# Changing an antibody Fv against a molybdopterin oxidoreductase subunit

The target is the 4Fe-4S cluster-binding subunit of a molybdopterin oxidoreductase from Bacillota.

Target sequence: MNKIIKKCKVCPIGCELIIFENKSTPSGYTVEGNSCGKGIEFGIKEITEPSRILTGRVLLRNGTIKHLPVKTTGVIPKDKVDEVMKIFNTVEVTGPIKRGDIVIKNILGLGVDVIAARKA

Starting Fv, with the heavy chain (HC) and light chain (LC) each numbered sequentially: VH: QVQLVQSGAEVKKPGSSVKVSCKASGYTFDNYEIHWVRQAPGQGLEWIGVILPLVDHKAYNQKFKGRATITADKSTSTAYMELSSLRSEDTAVYYCAREDLVVAYHPDGLDVWGQGTLVTVSS VL: QIQLTQSPSSLSASVGDRVTITCSASSSSDDLYWYQQKPGKAPKAWIYKTSKLFSGVPSRFSGSGSGTDYTLTISSLQPEDFATYYCQQDYGTSLTFGGGTKVEIK

Here is the predicted structure of the unmutated complex.
Amino acid sequence: MNKIIKKCKVCPIGCELIIFENKSTPSGYTVEGNSCGKGIEFGIKEITEPSRILTGRVLLRNGTIKHLPVKTTGVIPKDKVDEVMKIFNTVEVTGPIKRGDIVIKNILGLGVDVIAARKA
Amino acid sequence: QVQLVQSGAEVKKPGSSVKVSCKASGYTFDNYEIHWVRQAPGQGLEWIGVILPLVDHKAYNQKFKGRATITADKSTSTAYMELSSLRSEDTAVYYCAREDLVVAYHPDGLDVWGQGTLVTVSS
Amino acid sequence: QIQLTQSPSSLSASVGDRVTITCSASSSSDDLYWYQQKPGKAPKAWIYKTSKLFSGVPSRFSGSGSGTDYTLTISSLQPEDFATYYCQQDYGTSLTFGGGTKVEIK
Repeated sequence: MNKIIKKCKVCPIGCELIIFENKSTPSGYTVEGNSCGKGIEFGIKEITEPSRILTGRVLLRNGTIKHLPVKTTGVIPKDKVDEVMKIFNTVEVTGPIKRGDIVIKNILGLGVDVIAARKA
Repeated sequence: QVQLVQSGAEVKKPGSSVKVSCKASGYTFDNYEIHWVRQAPGQGLEWIGVILPLVDHKAYNQKFKGRATITADKSTSTAYMELSSLRSEDTAVYYCAREDLVVAYHPDGLDVWGQGTLVTVSS
Repeated sequence: QIQLTQSPSSLSASVGDRVTITCSASSSSDDLYWYQQKPGKAPKAWIYKTSKLFSGVPSRFSGSGSGTDYTLTISSLQPEDFATYYCQQDYGTSLTFGGGTKVEIK
């Protein structure tokens, strides 16, 4: 029986959630280790909501530091979100940039590009 | 000035290991990939692997899987490549080279190379 | 895995000649890069994104191609152009180099 361990982020307590398959429940999972009902909802959501398209801002150098809105061209796995956001926060581009220009190709080897969400 | 300065030449016996260093200066080390490439005498260029120090992301040429270990020390702006279980065919010049993550209106590819480190494997 | 086949492996040419080097990929679609290497020296970045010259590269150099077939052309060979040229392409997170083309004085 496979166990998945997540730290609850609903409150400062930070309960350690133990999540495992249970096909007899409506969600298909059982959550243990929560201090409140919101911990159960959080644990199930962490497993059942798939990776997503990320949006963010990168630094834009043109004489004064500014930001360029960006987004991913595909789905980023949940376990890579923090790394992708860290890259967004440190990367710098120079203009001019057209909407849709590839800013970062194949980020983290995921087969996903980062593109400009607007011109700059 | 942007520079990659590598450690000195090494002579090794078969079955031993070598660790080559690559010290970066003149730019923000964490934000660029460091690639390792080797060149045997009279031969072409062969990619070994890559590290992105910012997030410790690594990838290796399958040929070197299990023998090559690439690491980086952000506090010293230094990348390392260790190759174990050395054989005579590992005799080569080993290069580090950097690559910018940003491709929009920037040259990408391996824009700055280290001077190379000769590793000789002989009995 | 991708293979890059460079042609020719070597060539002899005179100053002033037009030189064309080819690089064929076993599969298509990524941009191609070129590097120049002189004996005893590290490679130098030469052409990126198939056709764009790195800073300091003379305008007599050009790159072209798409799909599986790419070329590097020197419109009028100069003495400082005698070197080995390598193509390079990404495959996922890995890099692959061609076998090199050595350009020699005739």

All structures and outcomes below are computed from a structural model, so they are plausible predictions that no measurement has confirmed.

## HC N31D and V102F

The first variant combines HC N31D with V102F and ranks far worse than the starting design, which remains the baseline. HC V102, in CDR-H3, rests against target V91 and V93, while HC N31, in CDR-H1, only grazes target T90. Phenylalanine may be too bulky here, but the variant cannot be placed reliably on the target, and either change could be responsible.

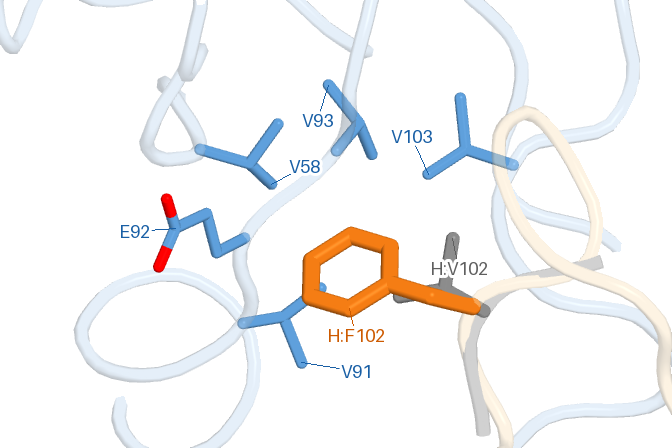
HC V102F is overlaid on the baseline pose, with the old side chain in gray, the new one in orange and target residues, including V91 and V93, in blue. Each close-up shows one of several predicted models, with close polar atoms joined by dashes; the discussion ignores those that don't recur across predictions.

## HC Y105H

HC Y105H, in CDR-H3, is predicted to be beneficial and becomes the baseline. Tyrosine lies against target P96 and I97 and hydrogen-bonds to D101 and the P96 backbone. Histidine instead bonds to the backbone of target E92 and T94 and contacts V93, which HC V102 releases. The smaller polar ring may fit more easily beside this loop's backbone.

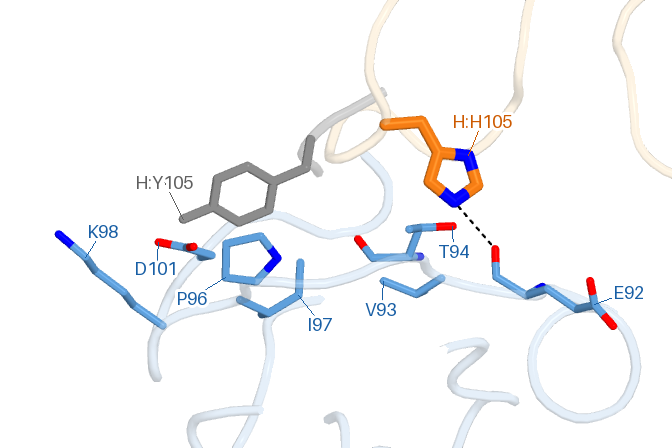
HC Y105H is shown with target E92, V93, T94, P96, I97 and D101.

## HC E33Y and L101I, LC D90E

With HC E33Y, HC L101I and LC D90E, the Fv is predicted to bind more tightly, and all three are carried forward. Neither HC E33 in CDR-H1 nor LC D90 in CDR-L3 has a steady partner, whereas the new tyrosine hydrogen-bonds to the target L108 backbone and the new glutamate to target N106. Greater reach plausibly helps both.

In CDR-H3, HC residue 101 trades target I104 for V91, and HC V103 picks up I104. LC D31 also gains a salt bridge to target K105.

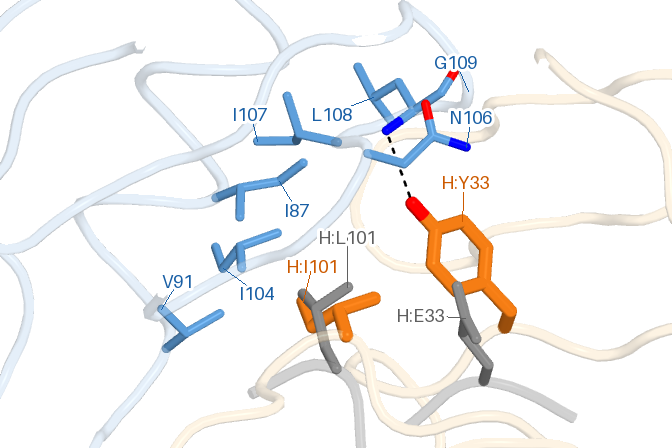
HC L101I and E33Y appear with target V91, I104 and L108.

## HC Y33E, LC E90D

The reversions HC Y33E and LC E90D together rank worse, so the baseline stands. The hydrogen bonds to target L108 and N106 disappear. Because HC I101 is still present, the comparison suggests that at least one of HC Y33 and LC E90 contributes, without telling us which.

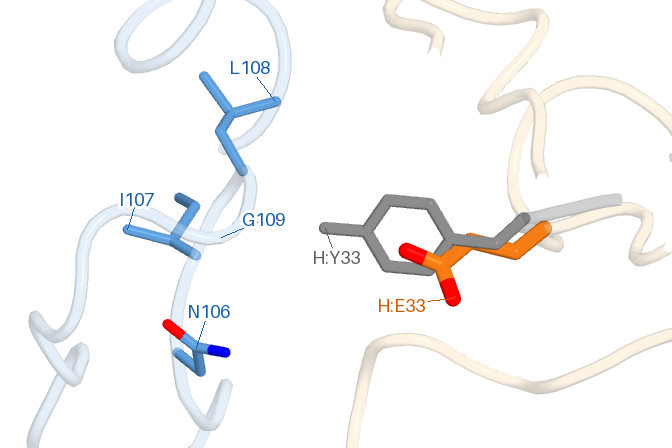
HC Y33E is shown beside target N106 through G109.

## HC I101E and A104I, LC T93Y

Combining HC I101E, HC A104I and LC T93Y is predicted to destabilize the complex severely, and none is kept. In the baseline, HC I101 contacts target V91, HC A104 skims the patch around target V93 and I97, and LC T93 in CDR-L3 sits against target G109. No dependable pose emerges for the variant. A charge on a nonpolar surface, or crowding by either enlarged side chain, could account for the loss.

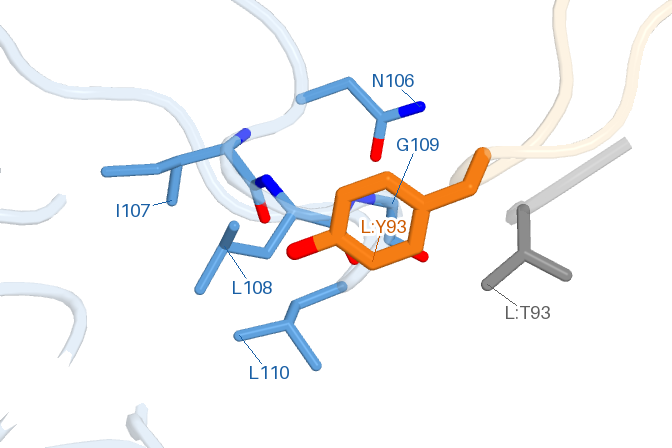
LC T93Y is superimposed on the baseline pose near target L108, G109 and L110.

## HC L54I, LC E90L

The pair HC L54I and LC E90L is predicted to be neutral and is not adopted. In CDR-H2, HC residue 54 keeps target T90, gives up I87, and meets K86 through packing and a backbone hydrogen bond. HC N31 gains a bond to the target T90 backbone, while LC L90 cannot maintain the bond to target N106. Gains may offset losses, or the N106 bond may matter little.

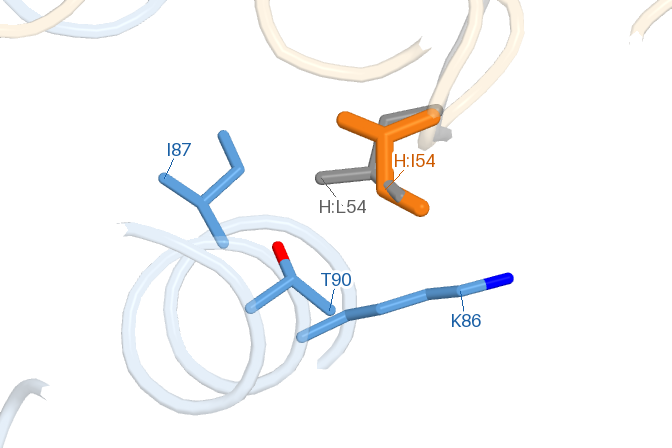
HC L54I is drawn with target K86, I87 and T90.

## LC G92K

LC G92K, in CDR-L3, ranks about the same, leaving the baseline as it is. Glycine and lysine both hydrogen-bond to target N106 through their backbone, which may explain why the side chain makes little difference.

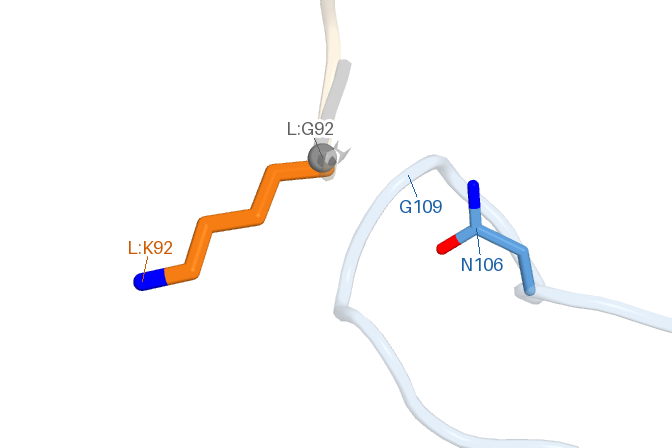
LC G92K appears beside target N106 and G109.

## LC D31I

The CDR-L1 change LC D31I is predicted to leave binding about as it was, and aspartate stays. A salt bridge with target K105 gives way to packing against the same residue. Lysine offers a hydrocarbon stem as well as a charged tip, so the two interactions may be worth about the same here.

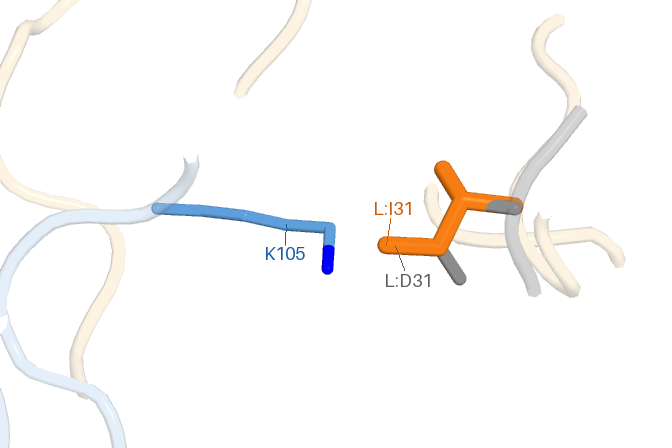
LC D31I is shown with target K105.

## HC N31L and A104L

Together, HC N31L and A104L are predicted to stabilize the complex, giving a new baseline. Both original residues make only glancing contact. Now HC L31 settles against target T90, and HC L104 against target V93, I97, D101 and V103. Leucine probably fills underused space and buries more nonpolar surface, though the two contributions cannot be separated.

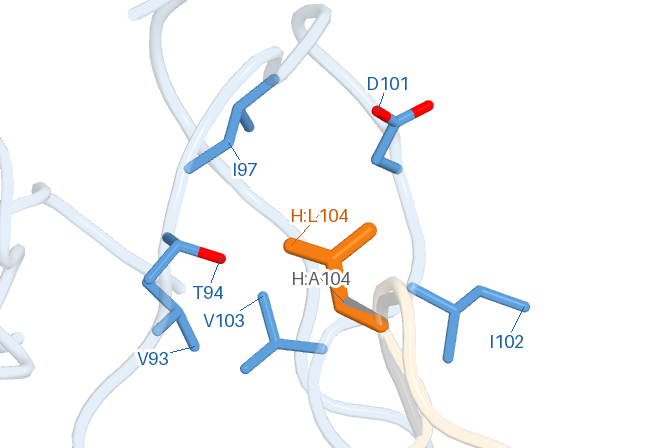
HC A104L is shown among target V93, I97, D101 and V103.

## HC V55W, LC G92Y

A variant carrying HC V55W and LC G92Y ranks far worse and is set aside. HC V55, in CDR-H2, fits against E83, K86 and I87 on a target helix, and the LC G92 backbone bonds to target N106. The variant's placement is uncertain. Tryptophan could crowd the helix, but tolerance of lysine at LC position 92 does not guarantee room for tyrosine.

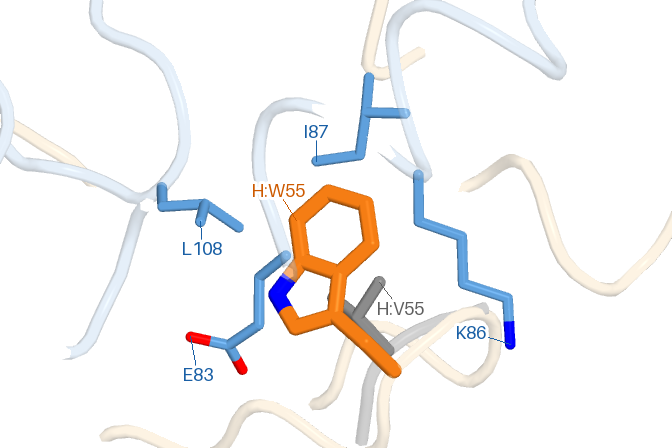
HC V55W is overlaid on the baseline pose beside target E83, K86, I87 and L108.

## HC L54T and V55R

HC L54T with V55R is predicted to be strongly deleterious, so neither is retained. The original pair covers target E83, K86, I87 and T90 with aliphatic side chains. Threonine offers less nonpolar surface, and arginine brings bulk and positive charge near target K86, despite a possible partner in E83. These explanations are tentative because the model finds no convincing arrangement.

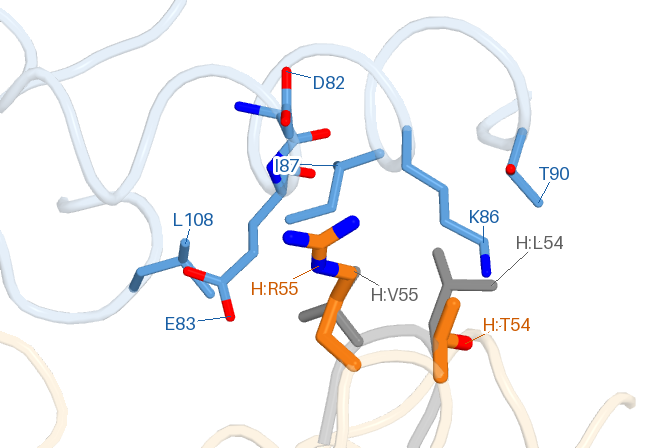
HC L54T and V55R are laid onto the baseline pose near target E83, K86, I87 and T90.

## LC K52T and G92K

Pairing LC K52T with G92K ranks better, and both join the baseline. LC residue 52, in CDR-L2, has no lasting target contact before or after, and LC residue 92 keeps its backbone bond to target N106. Elsewhere, LC Y33 gains a hydrogen bond to target K105. Since G92K alone is neutral on an earlier baseline, an indirect effect of K52T or of the combination seems likely, but the changed residues' own contacts do not explain it.

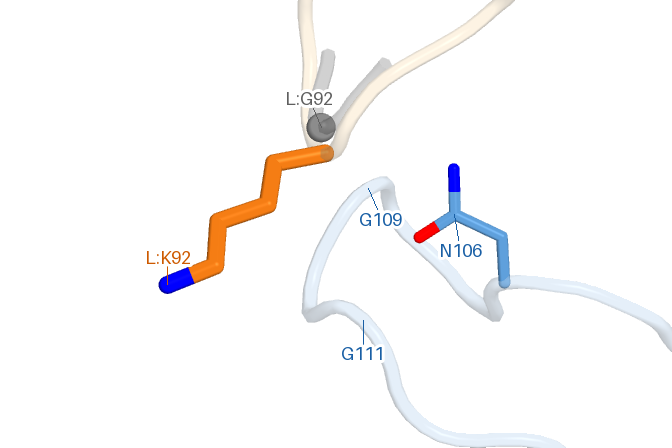
LC G92K is drawn with target N106, G109 and G111.

## HC L104S and H105Y

After HC L104S and H105Y, the Fv is predicted to bind much more weakly, and the baseline holds. Serine only brushes the patch of target V93, I97 and V103 that leucine covers. In this baseline HC H105 lies against target P96 and bonds to its backbone, and tyrosine does likewise. Lost leucine packing is thus the more visible explanation, although tyrosine also ranks below histidine in the earlier single change.

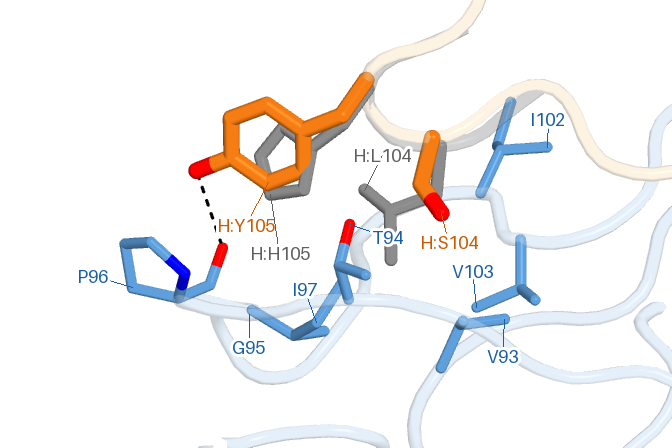
HC L104S and H105Y appear with target V93, P96, I97 and V103.

## HC L52S and L104N

HC L52S plus L104N is predicted to destabilize the complex greatly and is dropped. HC L52, in CDR-H2, normally contacts target I87, while HC L104 covers the patch around target V93. Polar replacements probably weaken hydrophobic packing at both sites, though there is no trustworthy pose to confirm this.

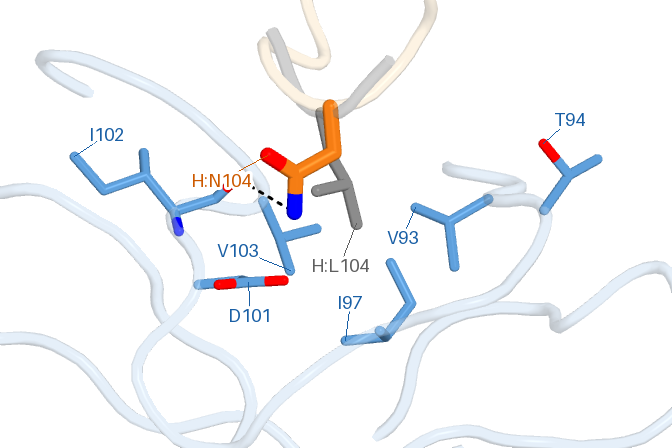
HC L104N is shown with target V93, I97, D101 and V103.

## HC H105G and H106N, LC E90D

The combination of HC H105G, HC H106N and LC E90D ranks worse and is not carried forward. Glycine loses the packing and hydrogen bond at target P96, and may loosen CDR-H3. HC residue 106 has no steady partner in either form, and LC D90 here keeps the bond to target N106. A new backbone bond between HC L104 and target V103 apparently does not compensate.

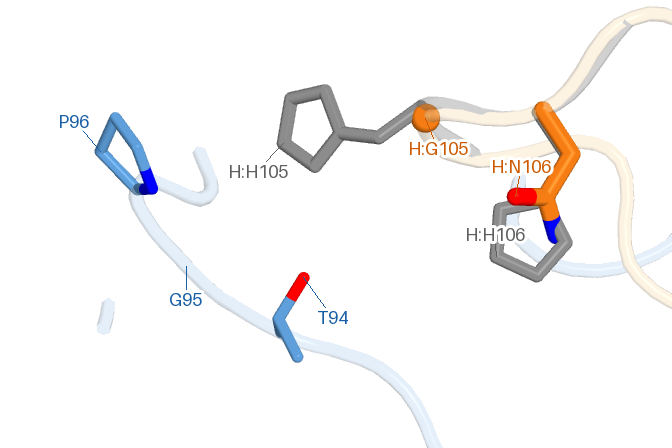
HC H105G and H106N are drawn beside target T94, G95 and P96.

## The final design

The best design carries HC N31L, E33Y, L101I, A104L and Y105H with LC K52T, D90E and G92K. It ranks far better than the start, and its interface is modelled with confidence.

Final sequence: VH: QVQLVQSGAEVKKPGSSVKVSCKASGYTFDLYYIHWVRQAPGQGLEWIGVILPLVDHKAYNQKFKGRATITADKSTSTAYMELSSLRSEDTAVYYCAREDIVVLHHPDGLDVWGQGTLVTVSS VL: QIQLTQSPSSLSASVGDRVTITCSASSSSDDLYWYQQKPGKAPKAWIYKTSTLFSGVPSRFSGSGSGTDYTLTISSLQPEDFATYYCQQEYKTSLTFGGGTKVEIK

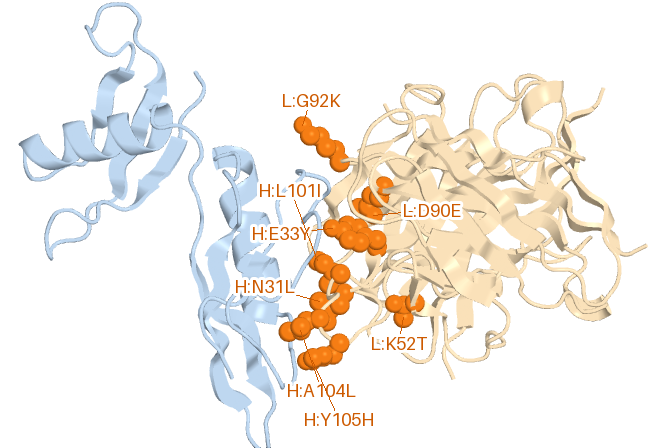
The whole final complex shows the target in pale blue and the binder in pale orange, with side chains that differ from the start as orange spheres.

## What this target wants from a binder

The predictions favor aliphatic side chains on two surfaces. HC L52, L54, V55 and I101 gather around I87 on the target helix, with HC L31 at target T90. HC V102, V103 and L104 cover the target loops from V91 to K105, and the HC V103 backbone pairs with that of target V103.

Around this packing, they favor hydrogen-bonding groups: histidine over tyrosine at HC position 105, near target P96, and HC Y33 and H57 at the target L108 backbone. LC D31 and Y33 engage target K105, LC E90 and K92 meet target N106, and LC T93 lies against target G109. Some latitude appears at LC positions 31, 90 and 92.

The predictions disfavor variants that put polar or charged residues at HC positions 52, 54, 55, 101 or 104, or large aromatics at HC positions 55 and 102 or LC position 93. Each of these was tested alongside other changes, so the overall pattern is firmer than any single prohibition: keep the nonpolar patches covered with aliphatic side chains of moderate size.